The binding site on HapK, a bacterial REDY-like protein, poses a mixed chemical problem. Aliphatic and aromatic side chains from its helices and strands lie among amides, lysines and acidic residues, so a binder has to cover nonpolar surface while accommodating polar groups that would otherwise face water.

The target sequence was: MQRVFVMYKLKPGVSMDDYRKWSQEVDQKITPHQPGVKSFKVFEIKGAEKGTPPYQIVEDIEVESWEAWQKVVDGEGMKKVITEWNNYGDADTLIAVYGDQIEPI

The series began from a 90-residue helical minibinder: MLEELRREAERLEREAEELARRAGLSYYFVIFRGALYNSNVSEEELRRFAERLERLAEENRGPEGELRRRLYRTMAAWFRTYLEIRRLER

The predicted pose of the binder on its target:
């Protein structure tokens, strides 16, 4: 199991309310059910300890592997989500990182 | 002219896809592809993406950056070819 964190800003002029509705009605209805996705959580960033937050959205995704996640986003089941995401998210700001949990003792 | 541009765009897309796979950046490629084929994404926004890709290519200097540099240059050329197609179809 690996974790993927996807972070981005919304495009200038896109309302958080419009994005939130799309996230709830489309993205979160589809993405969690894709092969190899174990959980999919989306967070609206409300602030930072210092300055302006560098991102407005963080997605926390539990997947079988980074490779599996890459296949998911390129898959037929995600075509609607990826296309429509580009109505809201600013692809120029998108960062995805992945890793293994450092397990507690 | 338009037909030639469409063939070039298809070639660049296939090349970018392969380079992204080799570089471990397939996710990045897929997201940018999604932006390119979304009619609600503006020409100005696509132009900014092409400019960013060109800058990313320049940031990956030296032999160790060759694969990423090729990927970003190929994607930038792909975006600029597509922008020309959009211009001619207007």
């Amino acid at each position: 199991m690996q974790r993927v964190f996807v972070m981005y800003k919304l495009k200038p002029g896109v309302s958080m309310d419009d994005y939130r509705k799309w996230s709830q009605e489309v993205d979160q209805k589809i993405t969690p059910h894709q092969p190899g996705v174990k959980s999919f959580k989306v967070f609206e960033i409300k602030g930072a300890e210092k300055g302006t937050p560098p991102y407005q959205i963080v997605e926390d995704i539990e997947v079988e592997s980074w490779e599996a996640w890459q296949k998911v986003v390129d898959g037929e089941g995600m075509k609607k989500v990826i296309t429509e995401w580009n109505n809201y998210g600013d692809a120029d700001t998108l960062i995805a990182v992945y890793g293994d949990q450092i397990e507690p003792i | 002219m338009l037909e030639e541009l469409r063939r070039e765009a298809e070639r660049l897309e296939r090349e970018a896809e392969e380079l992204a796979r080799r570089a471990g950046l397939s996710y990045y490629f897929v997201i940018f592809r999604g932006a390119l084929y979304n009619s609600n994404v503006s020409e100005e926004e696509l132009r900014r993406f092409a400019e960013r890709l060109e800058r990313l290519a320049e940031e990956n200097r030296g032999p160790e950056g060759e694969l990423r540099r090729r990927l970003y240059r190929t994607m930038a050329a792909w975006f600029r070819t597509y922008l020309e197609i959009r211009r001619l179809e207007r």

Every structure and binding effect described here was computed rather than measured, and is at best a plausible estimate. Each candidate was made from the incumbent, the best design up to that point, and ranked against it. Target residues are marked as such, and all others belong to the binder.

## Candidate 1: F32->V

F32->V, in helix 2, left predicted binding about the same. The phenylalanine had only grazed target A91, and valine made no persistent contact. Y27 also lost its packing against target V6, and F49 against target D92, at no evident cost. The starting design remained the incumbent.

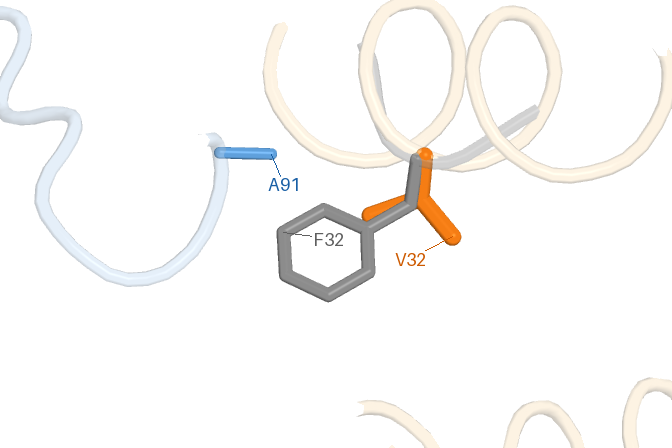
F32->V is shown beside target A91, with the old side chain in gray, the new one in orange and target residues in blue. In every panel, a dashed line is a polar contact in that particular model; the text goes by what most predictions agree on, which may be fewer bonds.

## Candidate 2: R52->S

R52->S, in helix 3, was predicted to improve binding greatly and was carried forward. Arginine had packed against target D92, forming a salt bridge and a hydrogen bond to its backbone, whereas serine simply hydrogen-bonded to that aspartate. Meanwhile I31 and F32 gained packing against target A91, and the I31 backbone gained a hydrogen bond to target N86. The smaller residue may have let helix 2 settle closer, repaying the loss of the ion pair.

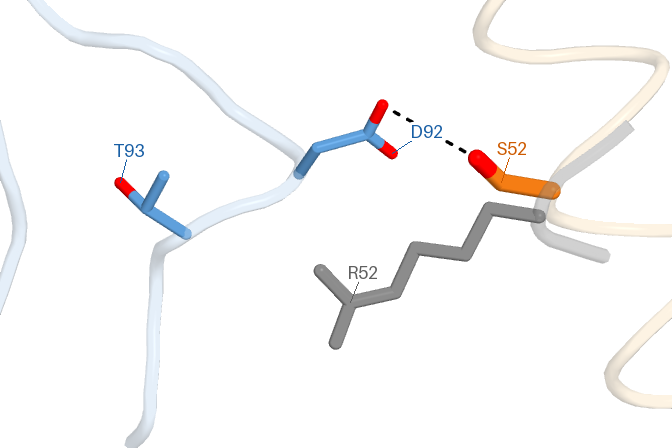
R52->S is shown with target D92 and T93.

## Candidate 3: R48->N and F49->G

Combining R48->N and F49->G in helix 3 gave a far poorer predicted binder. R48 had formed salt bridges with target D90 and D92, and F49 had covered target A91 and D92. Both replacements only brushed target D92, and N40 lost its hydrogen bond to target N87. Lost charge pairing, lost packing and the low helix propensity of glycine could each have contributed.

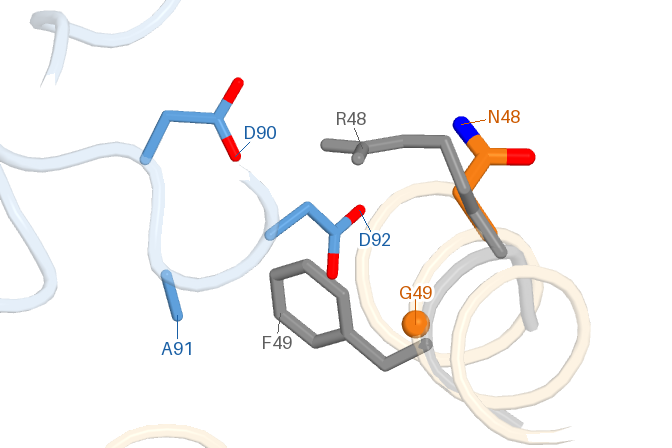
R48->N and F49->G are shown with target D90, A91 and D92.

## Candidate 4: Y27->M

With Y27->M in helix 2, expected affinity was essentially unchanged, and the incumbent stood. Tyrosine had lain against a hydrophobic patch formed by target V6, W66, W69, V73 and A96. Methionine gave up target W66 and A96 but reached target L94, and the backbone at positions 26 and 27 hydrogen-bonded to target Q70. A long, flexible nonpolar side chain thus appeared to be an adequate substitute.

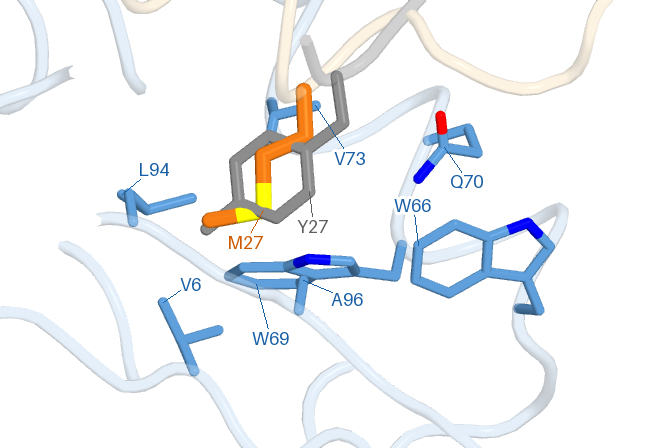
Y27->M is shown among target V6, W66, W69, Q70, V73, L94 and A96.

## Candidate 5: N38->T and F49->H

The candidate carrying N38->T and F49->H was predicted to bind much worse. In the loop after helix 2, threonine kept the hydrogen bond to the backbone of target T83, but neither it nor N40 bonded to target N87 any longer. In helix 3, histidine added a hydrogen bond to target D92 while losing the phenylalanine's contact with target A91. The damage could have come from either site or both.

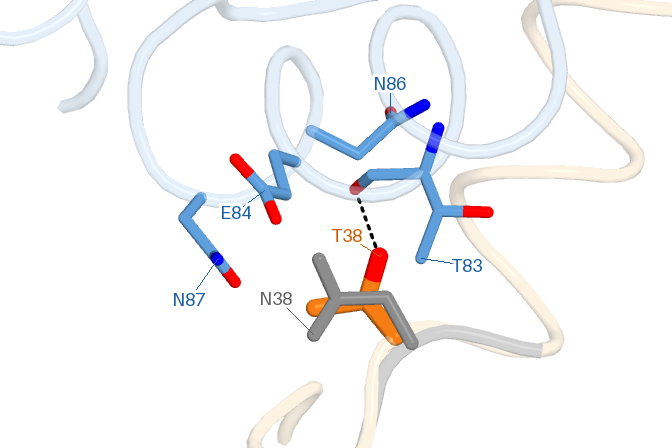
N38->T is shown with target T83, E84, N86 and N87.

## Candidate 6: Y27->F

Y27->F was expected to enhance affinity, and this candidate became the incumbent. Without its hydroxyl, the ring exchanged target W66 for target L94 and kept the rest of the hydrophobic patch. The backbone at positions 26 and 27 bonded to target Q70, and R21 formed a salt bridge with target D74. Methionine had produced these gains too, so they cannot be the whole explanation. Phenylalanine may have done better because its rigid ring also preserved contact with target A96.

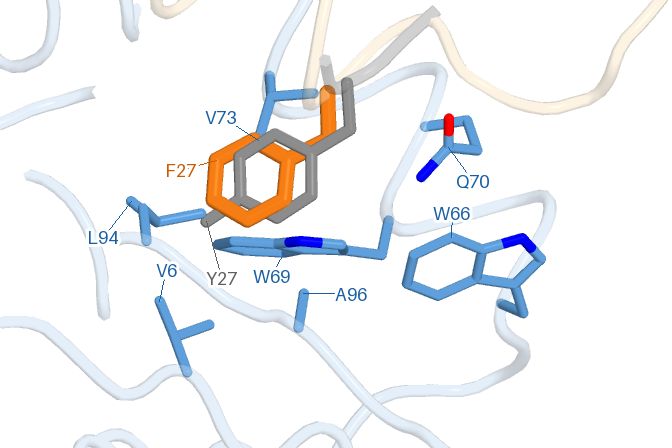
Y27->F is shown among target V6, W66, W69, Q70, V73, L94 and A96.

## Candidate 7: S52->R

The reversion S52->R was predicted to impair binding severely. Arginine replaced the serine's hydrogen bond to target D92 with packing and a salt bridge, but I31 and F32 lost contact with target A91, as did F27 with target L94. This mirrored candidate 2 and suggested that an ion pair made from position 52 came at the expense of helix 2 packing.

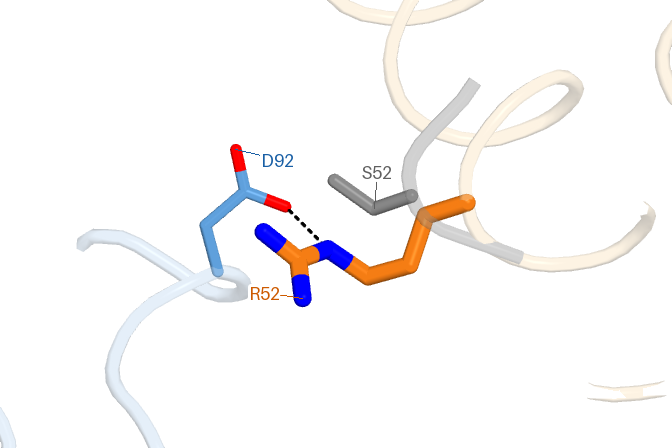
S52->R is shown beside target D92.

## Candidate 8: S26->N

S26->N, in helix 2, yielded a poorer predicted binder. Like serine, asparagine rested against target Q70 and hydrogen-bonded to it through the backbone. Nothing changed elsewhere, so the contacts did not explain the decline.

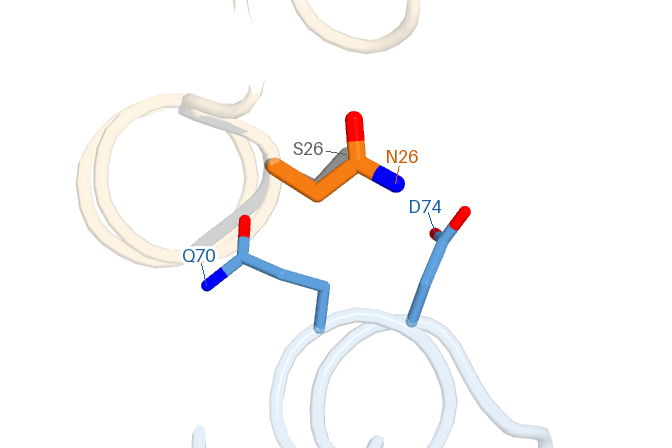
S26->N is shown with target Q70 and D74.

## Candidate 9: F27->I

F27->I was expected to reduce affinity sharply. Isoleucine retained only target V73, losing target V6, W69, L94 and A96 along with the backbone hydrogen bond to target Q70. The salt bridge from R21 to target D74 also disappeared. Hydrophobicity alone was apparently insufficient: a shorter, beta-branched side chain probably could not reach as far across the patch as phenylalanine, tyrosine or methionine.

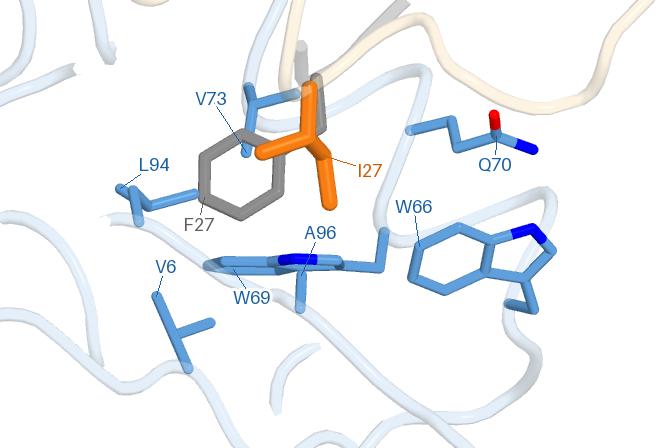
F27->I is shown among target V6, W66, W69, Q70, V73, L94 and A96.

## Candidate 10: E17->R

With E17->R in helix 1, the design was predicted to bind better and replaced the incumbent. Glutamate had placed a negative charge close to target D74. Arginine formed a salt bridge with that aspartate, taking over from R21. Because one ion pair replaced another, the benefit may have come largely from removing the repulsion.

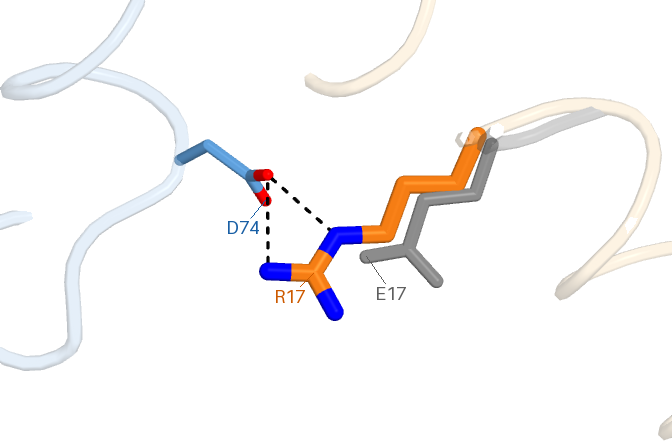
E17->R is shown beside target D74.

## Candidate 11: A35->F and N40->P

Together, A35->F and N40->P were predicted to impair binding greatly. A35, in helix 2, had lightly touched target N86, and N40, in the loop, had hydrogen-bonded to target N87. The variant could not be placed reliably on the target, so its contacts were unknown. A bulky ring might crowd the interface, and proline both removes the side-chain amide and restricts the backbone, but neither effect was isolated.

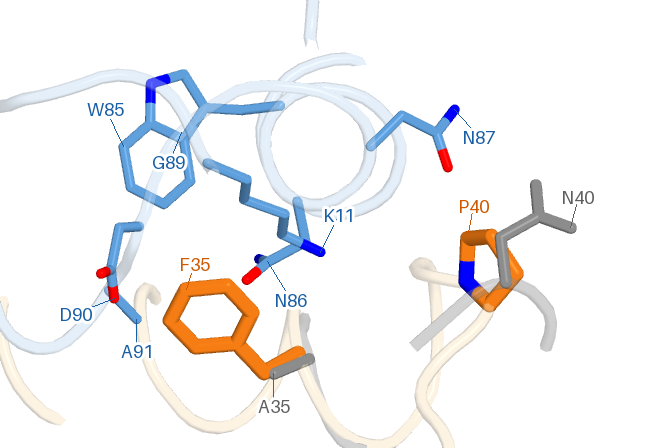
A35->F and N40->P are shown overlaid on the incumbent's pose, near target K11, W85, N86, N87, G89, D90 and A91.

## Candidate 12: F32->I and Y82->I

A much poorer predicted binder resulted from F32->I with Y82->I. Isoleucine at position 32 lost the ring's packing against target A91, while position 82, in helix 4, had no lasting target contact before or after. V30, V41 and E45 also lost packing against target I82, N86 and K11, respectively. Valine had been tolerated at position 32, although before the ring there was fully engaged, so the cause could have been that lost contact or a disturbance of the binder's fold from helix 4.

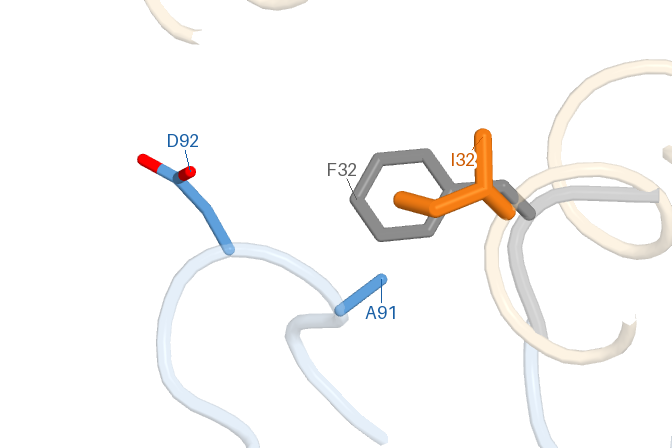
F32->I is shown with target A91 and D92.

## Candidate 13: F27->S and N38->H

F27->S combined with N38->H was expected to reduce affinity greatly. Serine hydrogen-bonded to target Q70 but kept only target V73 from the hydrophobic patch. Histidine bonded to target N87 and the backbone of target N86, giving up the asparagine's hold on target T83. The hydrogen bonds from I31 to target N86 and from N40 to target N87 were lost as well. Candidate 9 made the uncovered patch a likely contributor, though the rearranged loop contacts may also have mattered.

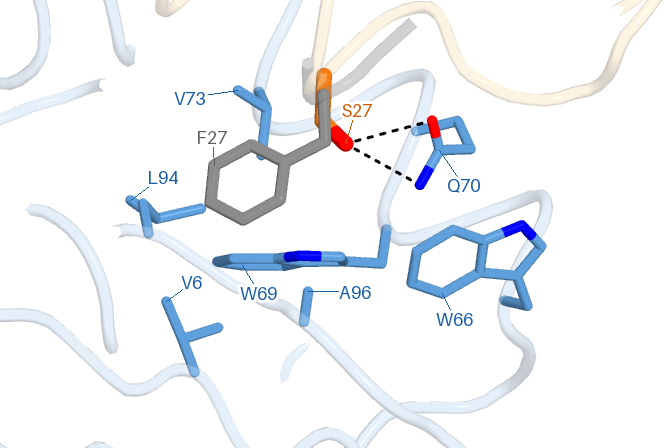
F27->S is shown among target V6, W66, W69, Q70, V73, L94 and A96.

## Candidate 14: V30->Y and E84->R

The design with V30->Y and E84->R was predicted to bind worse. In helix 2, valine had fitted against target V73, D74 and I82. Tyrosine lost target I82 and hydrogen-bonded to target D74, which no longer paired with R33. The larger side chain may have displaced that salt bridge, although an indirect effect of position 84, which stayed off the interface in helix 4, could not be excluded.

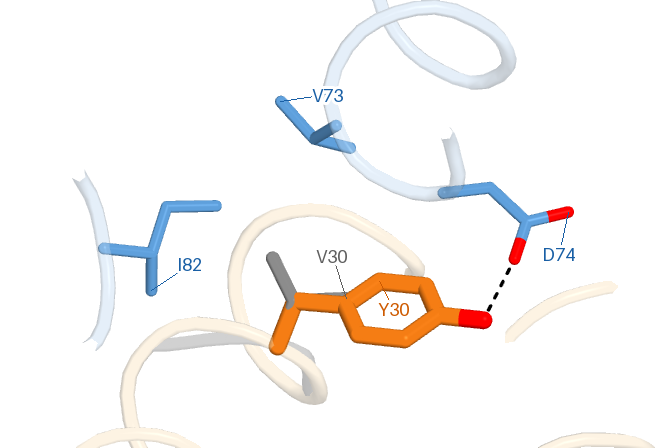
V30->Y is shown with target V73, D74 and I82.

## Candidate 15: R33->N

On its own, R33->N in helix 2 made the design a far poorer predicted binder. Arginine had formed a salt bridge with target D74, whereas the shorter, neutral asparagine found no stable partner. V41 also lost contact with target N86. The nearby R17 evidently could not compensate, suggesting that the charge and reach of R33 mattered in their own right.

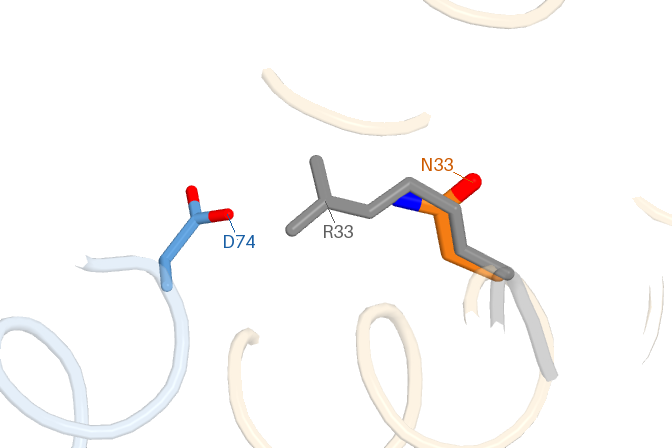
R33->N is shown beside target D74.

## Candidate 16: V41->I

The loop mutation V41->I was predicted to impair binding strongly. Valine had sat against target N86, but isoleucine made no sustained contact, and E45 lost its packing against target K11. The added methylene group may have been enough to shift a closely fitted loop and the adjoining part of helix 3.

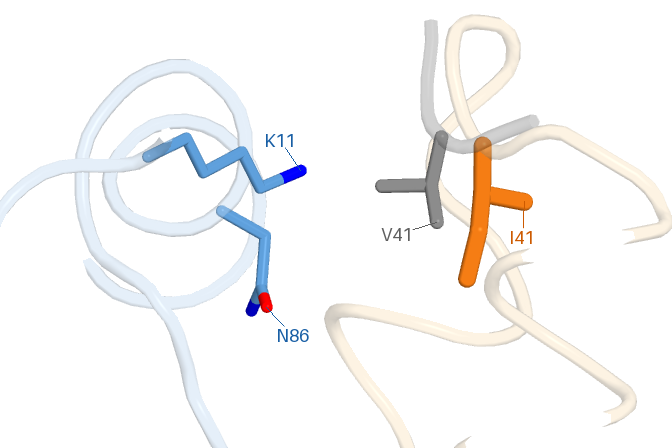
V41->I is shown with target K11 and N86.

## Candidate 17: S52->R and L53->R

S52->R together with L53->R was predicted to improve binding, and both mutations entered the incumbent. L53, in helix 3, had made no regular target contact, but R53 formed a salt bridge with target D92. R52 packed against the same aspartate in place of the serine's hydrogen bond. The gain came despite loss of the F27 backbone bond to target Q70 and the R48 salt bridge to target D90.

Since S52->R alone had been strongly unfavorable in an earlier incumbent, R53 probably changed how R52 was accommodated. Here R52 formed no ion pair, and I31 and F32 stayed against target A91. L53->R was not tested alone, however, so the improvement belonged to the pair.

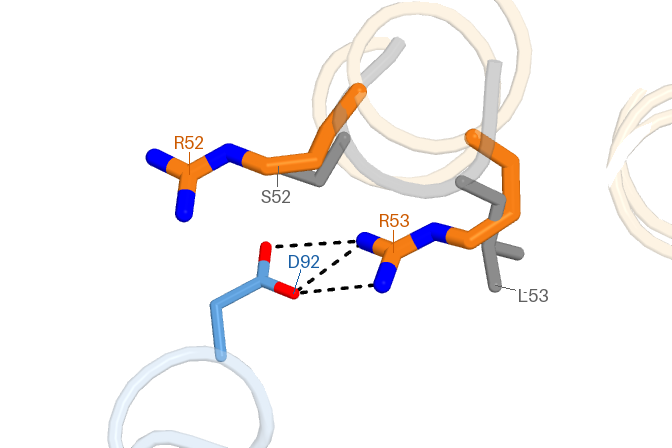
S52->R and L53->R are shown beside target D92.

## Candidate 18: V41->A and E45->T

V41->A with E45->T was expected to reduce affinity severely. V41 had contacted target N86, and E45, in helix 3, had both packed against target K11 and formed a salt bridge with it. No dependable bound arrangement emerged for the variant. Shortening both side chains and removing the charge plausibly weakened this part of the interface, but their separate effects were unresolved.

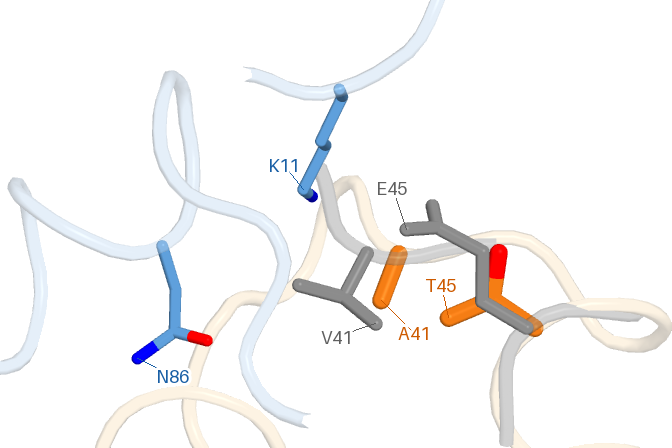
V41->A and E45->T are shown overlaid on the incumbent's pose, near target K11 and N86.

## Candidate 19: F32->W and R53->E

With F32->W and R53->E, the candidate was predicted to bind far worse. Tryptophan preserved the phenylalanine's packing against target A91 and D92. Glutamate lost the salt bridge to target D92, and Y37 lost contact with target K79. Charge reversal near an aspartate was the more obvious explanation, though a cost from the larger ring remained possible.

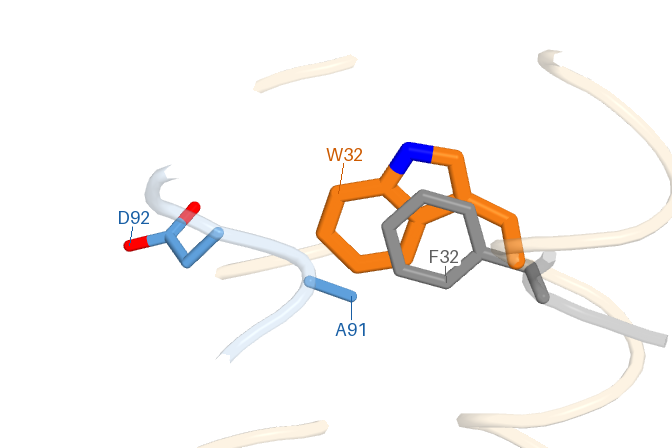
F32->W is shown with target A91 and D92.

## The resulting design and the preferences of the site

Candidate 17 was the best design overall, with the sequence: MLEELRREAERLEREARELARRAGLSFYFVIFRGALYNSNVSEEELRRFAERRERLAEENRGPEGELRRRLYRTMAAWFRTYLEIRRLER

It differed from the start by E17->R, Y27->F and L53->R, position 52 having returned to arginine. It was predicted to bind far better than the starting design, and its interface was modelled with confidence.

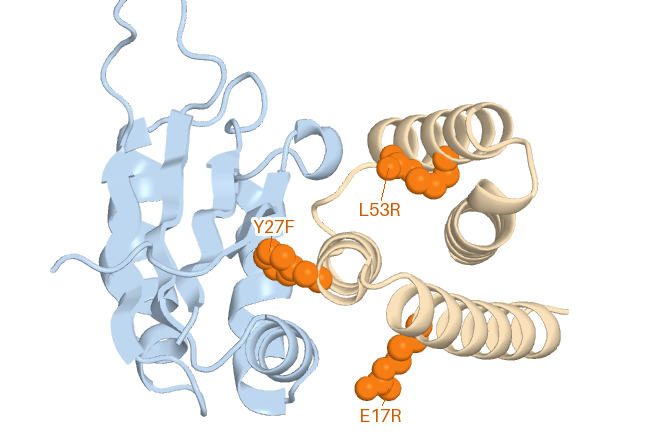
The whole final complex is shown with the target in pale blue, the binder in pale orange and the side chains that differ from the start as orange spheres.

The predictions favored an interface built on helix 2, with a long nonpolar side chain at position 27 reaching target V6, W69, V73 and A96. Phenylalanine served best, tyrosine and methionine were adequate, and isoleucine was poor. A compact V30 against target V73 and I82, together with I31, F32 and F49 around target A91, extended the nonpolar contact.

Around this core, the predictions favored complementary charge: arginines at positions 17 and 33 for target D74, and at position 53, alongside R52, for target D92. The preferred designs also kept E45 opposite target K11, the amides of N38 and N40 bonded to target N87, and valine at position 41 against target N86. They disfavored acidic residues facing the target's aspartates, short side chains at position 27, extra bulk at position 41 and possibly position 30, and a salt bridge from position 52 when it came with poorer packing along helix 2.